# Editing a minibinder against a Bacillus DUF192 protein

The target is a DUF192 domain-containing protein from Bacillus.

Target sequence: MKLLNTANGIVVAERITNAHSFFSRLKGLMFTRAFPAGSALHIQPCRSIHTFFMNYAIDVVFVDSHFEVVAVLENMQPKRVSKVYSEAASAIELPAGTIERTGINPGMILTRIRRGGNDL

Starting binder: GKEEMKAFMLKVNQGLIPLIKEKLKELKAGKDVNETIHILEYAANLFREVVKNYAKLAPGDNDEVTRAVAALAKEFKGLDKEFQKAKKEALAAQ

Folding the sequences together gives this model.
């Protein structure tokens, strides 16, 4: 599954994976040395993100149940906790710099699409 | 597998203890009270959720990892009592 910014047609991530179970949501990217290139991690449910055990900055996009962007956090540093975003249903973790590169702003709608299809 | 998840949960709670101690020290010193409380509440809730889910994953286990999780949970109870007291005092001083 790719992650697409529908507002401008830009591919945000080549692979988006889901974390829905307690363990997968807990694990996330903790204690890792790098965010895999072209990847996104979708954490659901989630209204706040922590970076307690991160070793690098990340970008975070909070979305509602319709995948409409509620808030963006660019270059969120390690050892931080975000605000609680009451309108968020889930969060998408991205490599730092992705939000700027792909033009993601509040009010835009993101979508998940199959890789390698003719529906680009 | 199950044993990887148990070890990871232990590692998370092992890391949370010094974070809680550090932030509790900052709270008692009155540093950034509302933000420090937010961090402590988040960390304490995460610690509790890890303990709860560990018990679901490993009912009746008594291996080294399980005993370490239980020992950390005991230490956390003391820290959580300190946190609740310090939170009350810090909010009252505002």
């Amino acid at each position: 599954m790719k992650l697409l910014n529908t507002a401008n047609g830009i591919v945000v991530a080549e692979r988006i994976t889901n974390a829905h179970s307690f363990f997968s949501r807990l694990k996330g990217l903790m204690f890792t040395r790098a965010f895999p290139a072209g990847s996104a991690l979708h954490i659901q449910p989630c209204r706040s993100i922590h970076t307690f055990f991160m070793n690098y900055a990340i970008d975070v996009v909070f979305v509602d149940s319709h995948f409409e962007v509620v808030a963006v956090l660019e270059n969120m540093q390690p050892k931080r906790v975000s605000k609680v975003y009451s309108e968020a249903a889930s969060a998408i973790e991205l490599p730092a710099g992705t939000i700027e590169r792909t033009g993601i702003n509040p009010g835009m709608i993101l979508t998940r699409i199959r890789r390698g299809g003719n529906d680009l | 597998g199950k044993e990887e998840m148990k070890a990871f949960m232990l590692k998370v709670n092992q890391g949370l203890i010094p974070l809680i101690k550090e932030k509790l020290k900052e709270l008692k010193a009155g540093k950034d009270v509302n933000e420090t409380i937010h961090i402590l509440e988040y960390a304490a809730n995460l610690f509790r959720e890890v303990v709860k889910n560990y018990a679901k994953l490993a009912p009746g286990d008594n291996d080294e990892v399980t005993r370490a999780v239980a020992a950390l949970a005991k230490e956390f109870k003391g820290l959580d009592k300190e946190f609740q007291k310090a939170k009350k005092e810090a909010l009252a001083a505002q």

All structures and binding effects described here are computed, and none has been tested by experiment.

## F8→M and L46→F

The binder's F8, in helix 1, lies against target F23, L26, K27, M30 and F31, while its L46, in helix 2, meets target H50. What happens if an aromatic ring leaves one site and appears at the other?

Prediction: Binding is greatly reduced relative to the starting design, our first incumbent. No reliable binding geometry emerges. Methionine may fill the broad hydrophobic patch poorly, or phenylalanine may crowd H50.

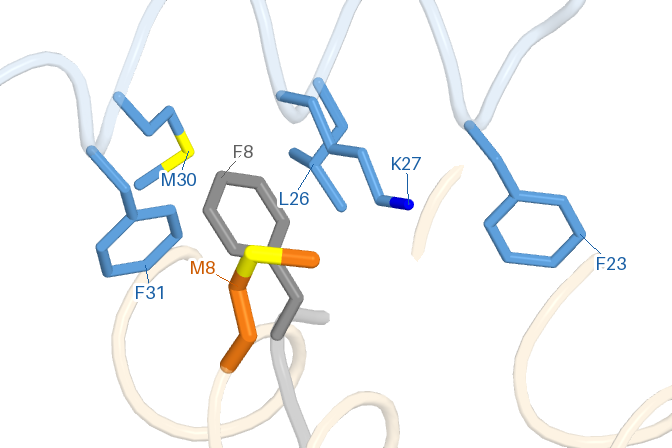
F8→M beside target F23, L26, K27, M30 and F31, with the old side chain gray, the new one orange and target residues blue. Each close-up shows one of several predicted models, with close polar atoms joined by dashes; only those that persist from model to model count as bonds in the text.

## A43→P and E49→S

In binder helix 2, A43 touches target F52 and E49 touches target F22. How do proline and serine fare here?

Prediction: The modelled interaction gets much weaker, and the binder's placement is uncertain. Proline is the likelier cause, since it interrupts helical hydrogen bonding.

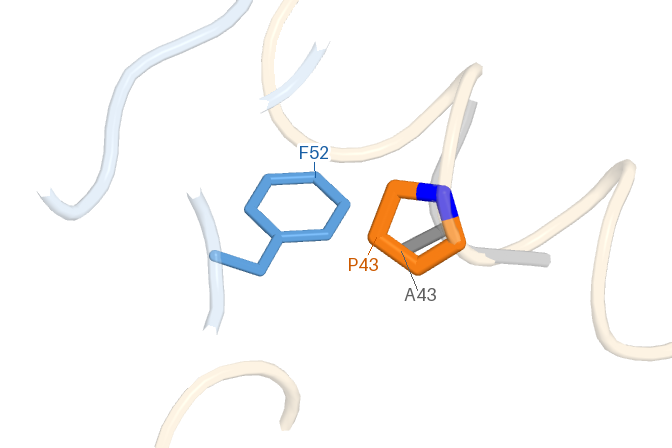
A43→P near target F52, with the candidate laid onto the incumbent's pose.

## K11→Y, V12→D and L19→H

Along binder helix 1, K11 contacts target F31, V12 target L26, and L19 target F52. Does this face accept a different pattern of polarity?

Prediction: The candidate is far inferior by the score and finds no dependable fit. Burying aspartate against leucine is probably costly, although the other edits may contribute.

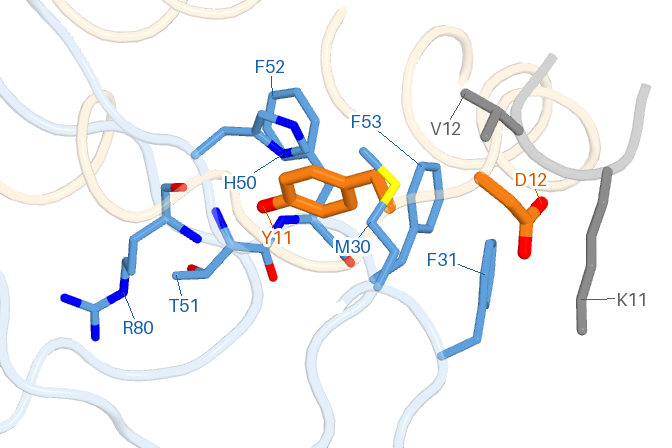
K11→Y and V12→D near target M30, F31, H50, F52 and F53, overlaid on the incumbent's pose.

## M5→R, K11→Q and Y42→W

Binder M5 rests on target F23, and K11 on target F31. In helix 2, Y42 contacts target S48, H50, F52 and V81 and hydrogen-bonds to the S48 backbone. What follows from two polar replacements and a larger ring?

Prediction: Predicted binding falls sharply, leaving the complex poorly defined. Tryptophan may be too bulky, or arginine may cover F23 less well than methionine.

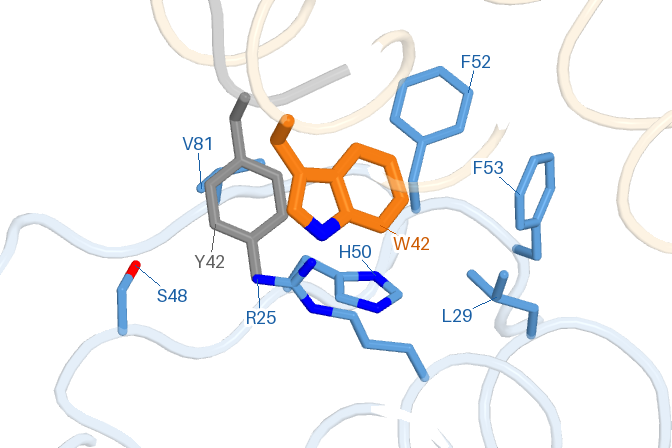
Y42→W among target S48, H50, F52, F53 and V81.

## E41→D and E49→D

Both binder glutamates sit in helix 2. E41 has no consistent target partner, while E49 leans on target F22. Does shortening them matter?

Prediction: Predicted binding is essentially unchanged, so the incumbent stays. D41 remains unengaged, D49 only grazes F22, and binder L46 picks up target F52. The contact made by E49 appears dispensable.

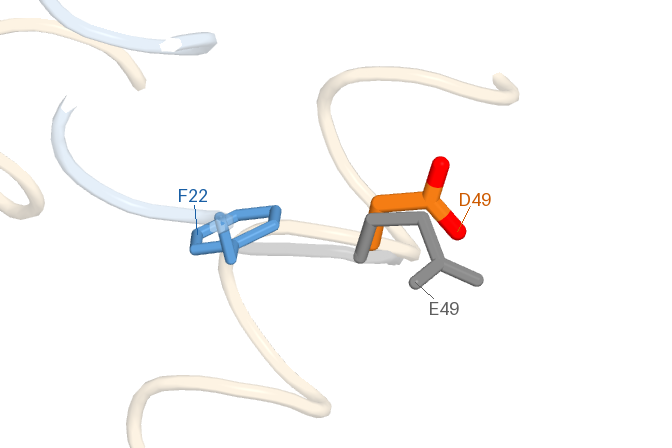
E49→D beside target F22.

## V12→M and N53→L

Binder V12 meets target L26, and N53, in helix 2, meets target F22. What does more hydrophobic surface do?

Prediction: The modelled interaction gets weaker. M12 extends from L26 to target M30, F31 and F53, and L53 retains F22. Binder E22 gains a salt bridge to target K79, but binder M9 and E49 leave F22, and Y42 loses its hydrogen bond. The added bulk may shift the helices out of their better fit.

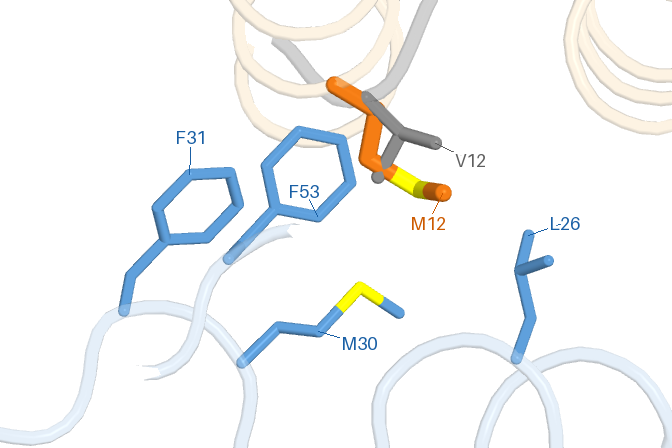
V12→M with target L26, M30, F31 and F53.

## K11→N, Y42→L and N53→T

Binder K11 lies along target F31, Y42 spans target S48, H50, F52 and V81, and N53 touches target F22. Can more compact residues do these jobs?

Prediction: By the score, the candidate is far inferior, with no trustworthy docking. Asparagine lacks lysine's long carbon chain and may cover F31 poorly, but the edits cannot be separated.

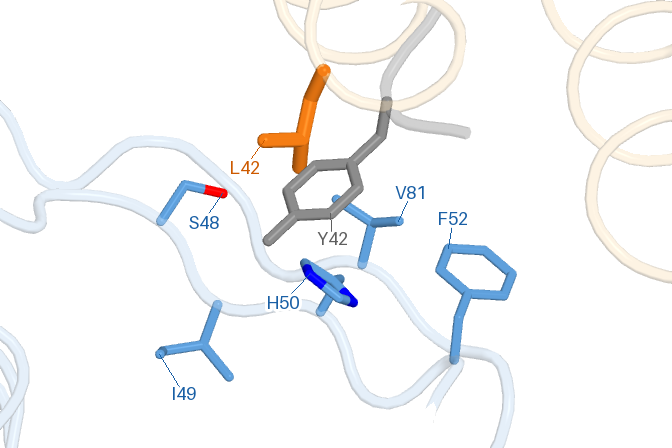
Y42→L near target S48, I49, H50, F52 and V81.

## L19→Y and A43→N

Binder L19 and A43 contact target F52 from different helices. How does that ring respond to larger, more polar neighbors?

Prediction: Predicted binding is strongly reduced, and the model cannot settle on an arrangement. The space around F52 may be too tight or too nonpolar for this pair.

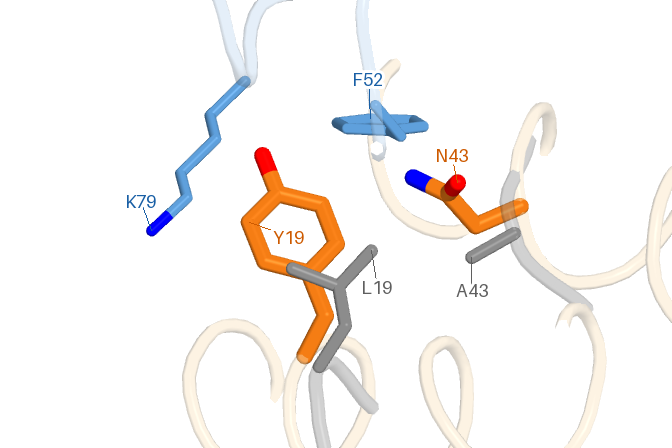
L19→Y and A43→N with target F52 and K79.

## F8→W and E49→P

Binder F8 nestles among target F23, L26, K27, M30 and F31, and E49 borders target F22. What do a wider ring and a proline bring?

Prediction: The modelled interaction becomes much weaker and its geometry unreliable. Because position 49 tolerated aspartate, helix distortion by proline is more plausible than a lost contact. Tryptophan may also overfill its site.

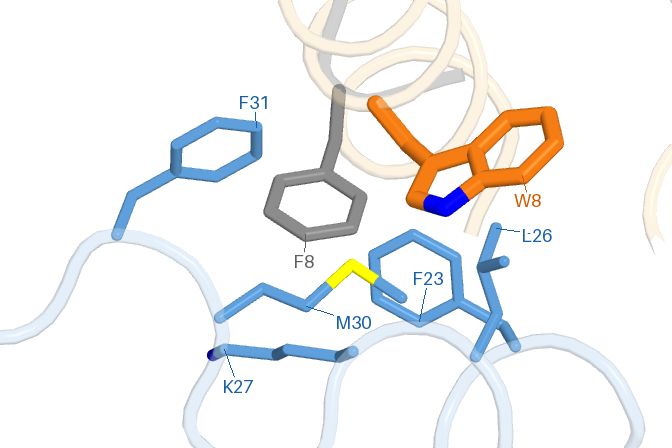
F8→W among target F23, L26, K27, M30 and F31, superimposed on the incumbent's pose.

## F8→D and A43→F

Binder F8 covers the target patch from F23 to F31, whereas little A43 touches target F52. Can the phenylalanine move to helix 2, leaving an acid in its place?

Prediction: Binding is predicted to be greatly reduced. D8 keeps only target M30. F43 contacts F52, but binder L16 and Y42 lose that ring, and the Y42 hydrogen bond disappears. Aspartate probably leaves the hydrophobic patch exposed, while F43 may displace its neighbors.

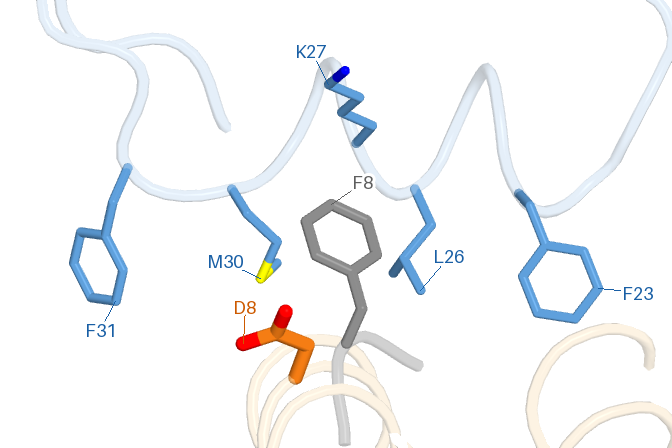
F8→D beside target F23, L26, K27, M30 and F31.

## M5→Y, V12→F and A43→V

Binder M5, V12 and A43 meet target F23, L26 and F52, respectively. What is the effect of bulkier replacements?

Prediction: This candidate is inferior by the score. Y5 and V43 keep their partners, and F12 adds target M30, H50 and F53. However, binder L16 loses F52 and Y42 loses its hydrogen bond. As with methionine at position 12, wider contact accompanies a poorer result, perhaps through crowding.

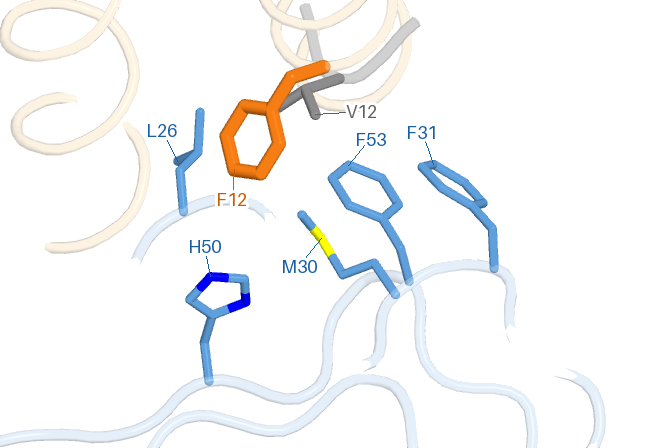
V12→F among target L26, M30, F31, H50 and F53.

## K11→Q and Y42→R

Binder K11 flanks target F31, and Y42 lies across target S48, H50, F52 and V81. What if one site loses a positive charge and the other gains one?

Prediction: Predicted binding drops steeply, with no credible bound arrangement. Arginine may be hard to bury beside F52 and V81, though the edit at position 11 could also be responsible.

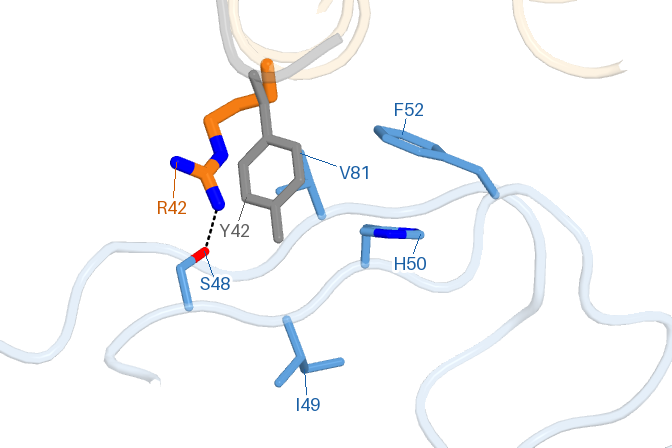
Y42→R near target S48, I49, H50, F52 and V81.

## L19→I, Y42→I and L46→P

Binder L19 and Y42 share target F52, while Y42 and L46 share target H50. How do two isoleucines and a proline suit this region?

Prediction: The modelled interaction is far weaker, and the binder has no clear position. Proline probably disrupts helix 2, obscuring whatever the isoleucines do.

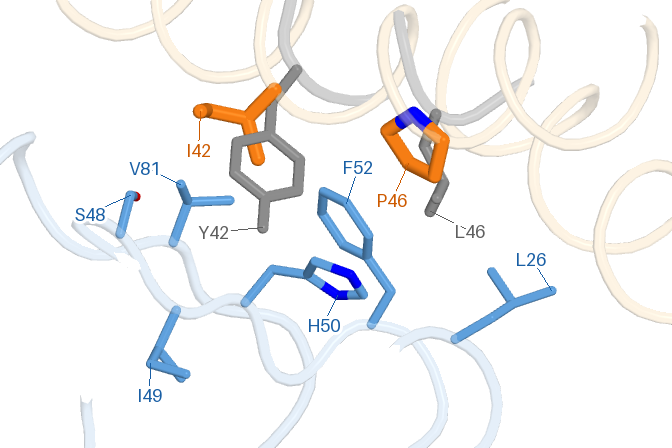
Y42→I and L46→P near target L26, S48, H50, F52 and V81.

## Q14→R and G15→K

In binder helix 1, Q14 has no lasting target contact, and G15 just brushes target F53. What do long, basic side chains do here?

Prediction: Predicted binding is improved, and this candidate becomes the incumbent, carrying both edits forward. K15 lies against target F31 and F53, binder L46 gains target F52, and R14 stays unengaged. Lysine's carbon chain may cover rings that glycine left exposed, and replacing glycine may steady the helix. Neither edit is tested alone.

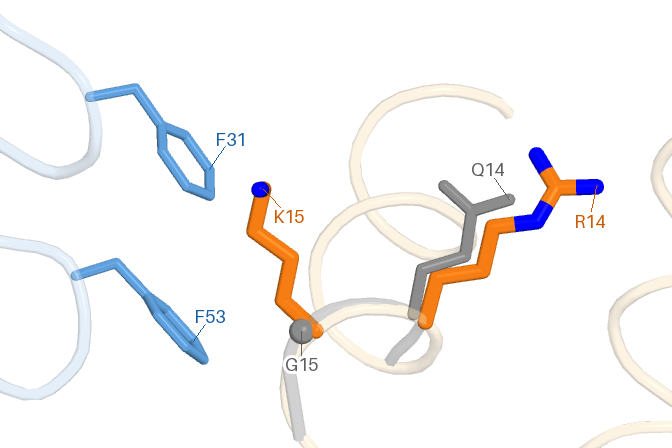
G15→K and Q14→R with target F31 and F53.

## Y42→T, E49→D and N62→D

Binder Y42 contacts target S48, H50, F52 and V81, with a hydrogen bond to the S48 backbone. E49 touches target F22, and N62 occupies a loop without steady target contact. How do threonine and two aspartates compare?

Prediction: The candidate is about level by the score, so the incumbent stands. T42 keeps H50, F52 and V81 but gives up S48. D49 skims F22, D62 stays unengaged, and binder L16 and L46 lose F52. The tyrosine's hydrogen bond thus seems unnecessary in this setting.

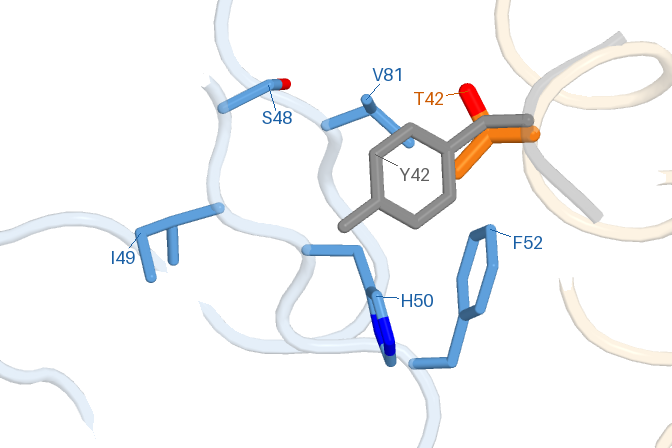
Y42→T beside target S48, I49, H50, F52 and V81.

## K23→T, Y42→T and E49→D

Binder K23, in helix 1, has no regular target partner. Y42 spans target S48, H50, F52 and V81, and E49 meets target F22. What happens when the edits at 42 and 49 accompany the removal of this lysine?

Prediction: The modelled interaction gets stronger, making this candidate the incumbent. T42 and D49 behave as before, and binder L16 and L46 again lose target F52. T23 lightly touches target K79, binder E26 forms a salt bridge with K79, and binder L19 gains target F53. Removing a positive charge near K79 may ease that pairing. Comparison with the previous candidate points to K23→T, although that candidate also carried N62→D.

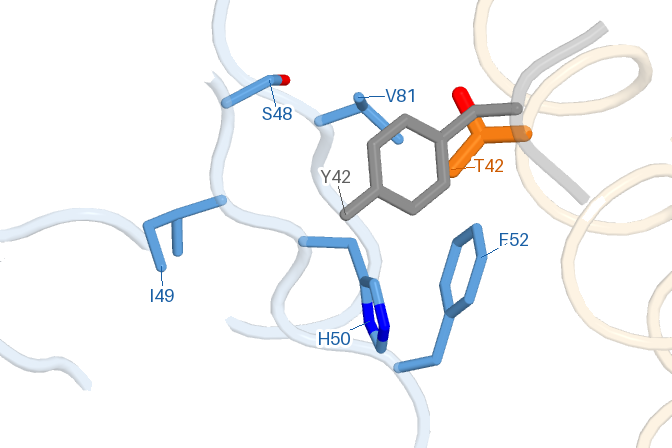
Y42→T among target S48, I49, H50, F52 and V81.

## What this target wants from a binder

The best design overall carries Q14→R, G15→K, K23→T, Y42→T and E49→D. It is superior to the start by the score, and its interface is predicted with confidence.

Final binder: GKEEMKAFMLKVNRKLIPLIKETLKELKAGKDVNETIHILETAANLFRDVVKNYAKLAPGDNDEVTRAVAALAKEFKGLDKEFQKAKKEALAAQ

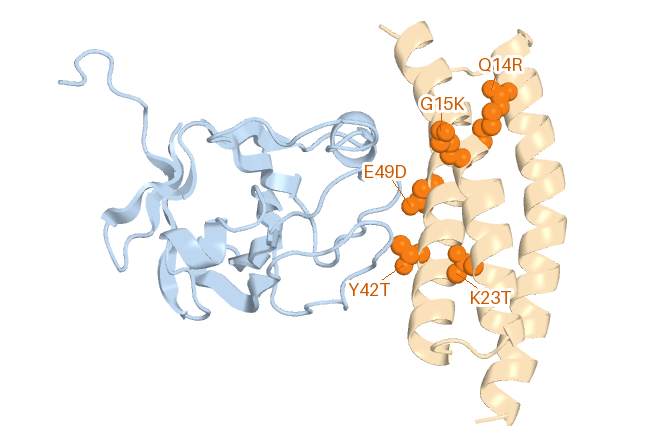
The whole final complex, with the target pale blue, the binder pale orange and side chains that differ from the start as orange spheres.

The predictions favor closely fitted hydrophobic coverage. On binder helix 1, that means phenylalanine at 8 for the target's F23, L26, K27, M30 and F31, supported by M5, M9 and a compact valine at 12. Lysines at 11 and 15 offer long carbon chains to target F31, with K15 also reaching F53.

Target F52 is enclosed by binder L19, I39, T42 and A43. The favored design keeps position 43 small, while 42 accepts tyrosine or threonine. Binder L46 and V50 cover target L26, N53 meets target F22, and H38 contacts target V81 and hydrogen-bonds to the S82 backbone. Near target K79, the predictions favor acidic binder residues E22 and E26, with a neutral residue at 23.

They disfavor helical prolines, acids at binder positions 8 and 12, and extra bulk at 12 or 43, although each of these warnings comes from combined edits.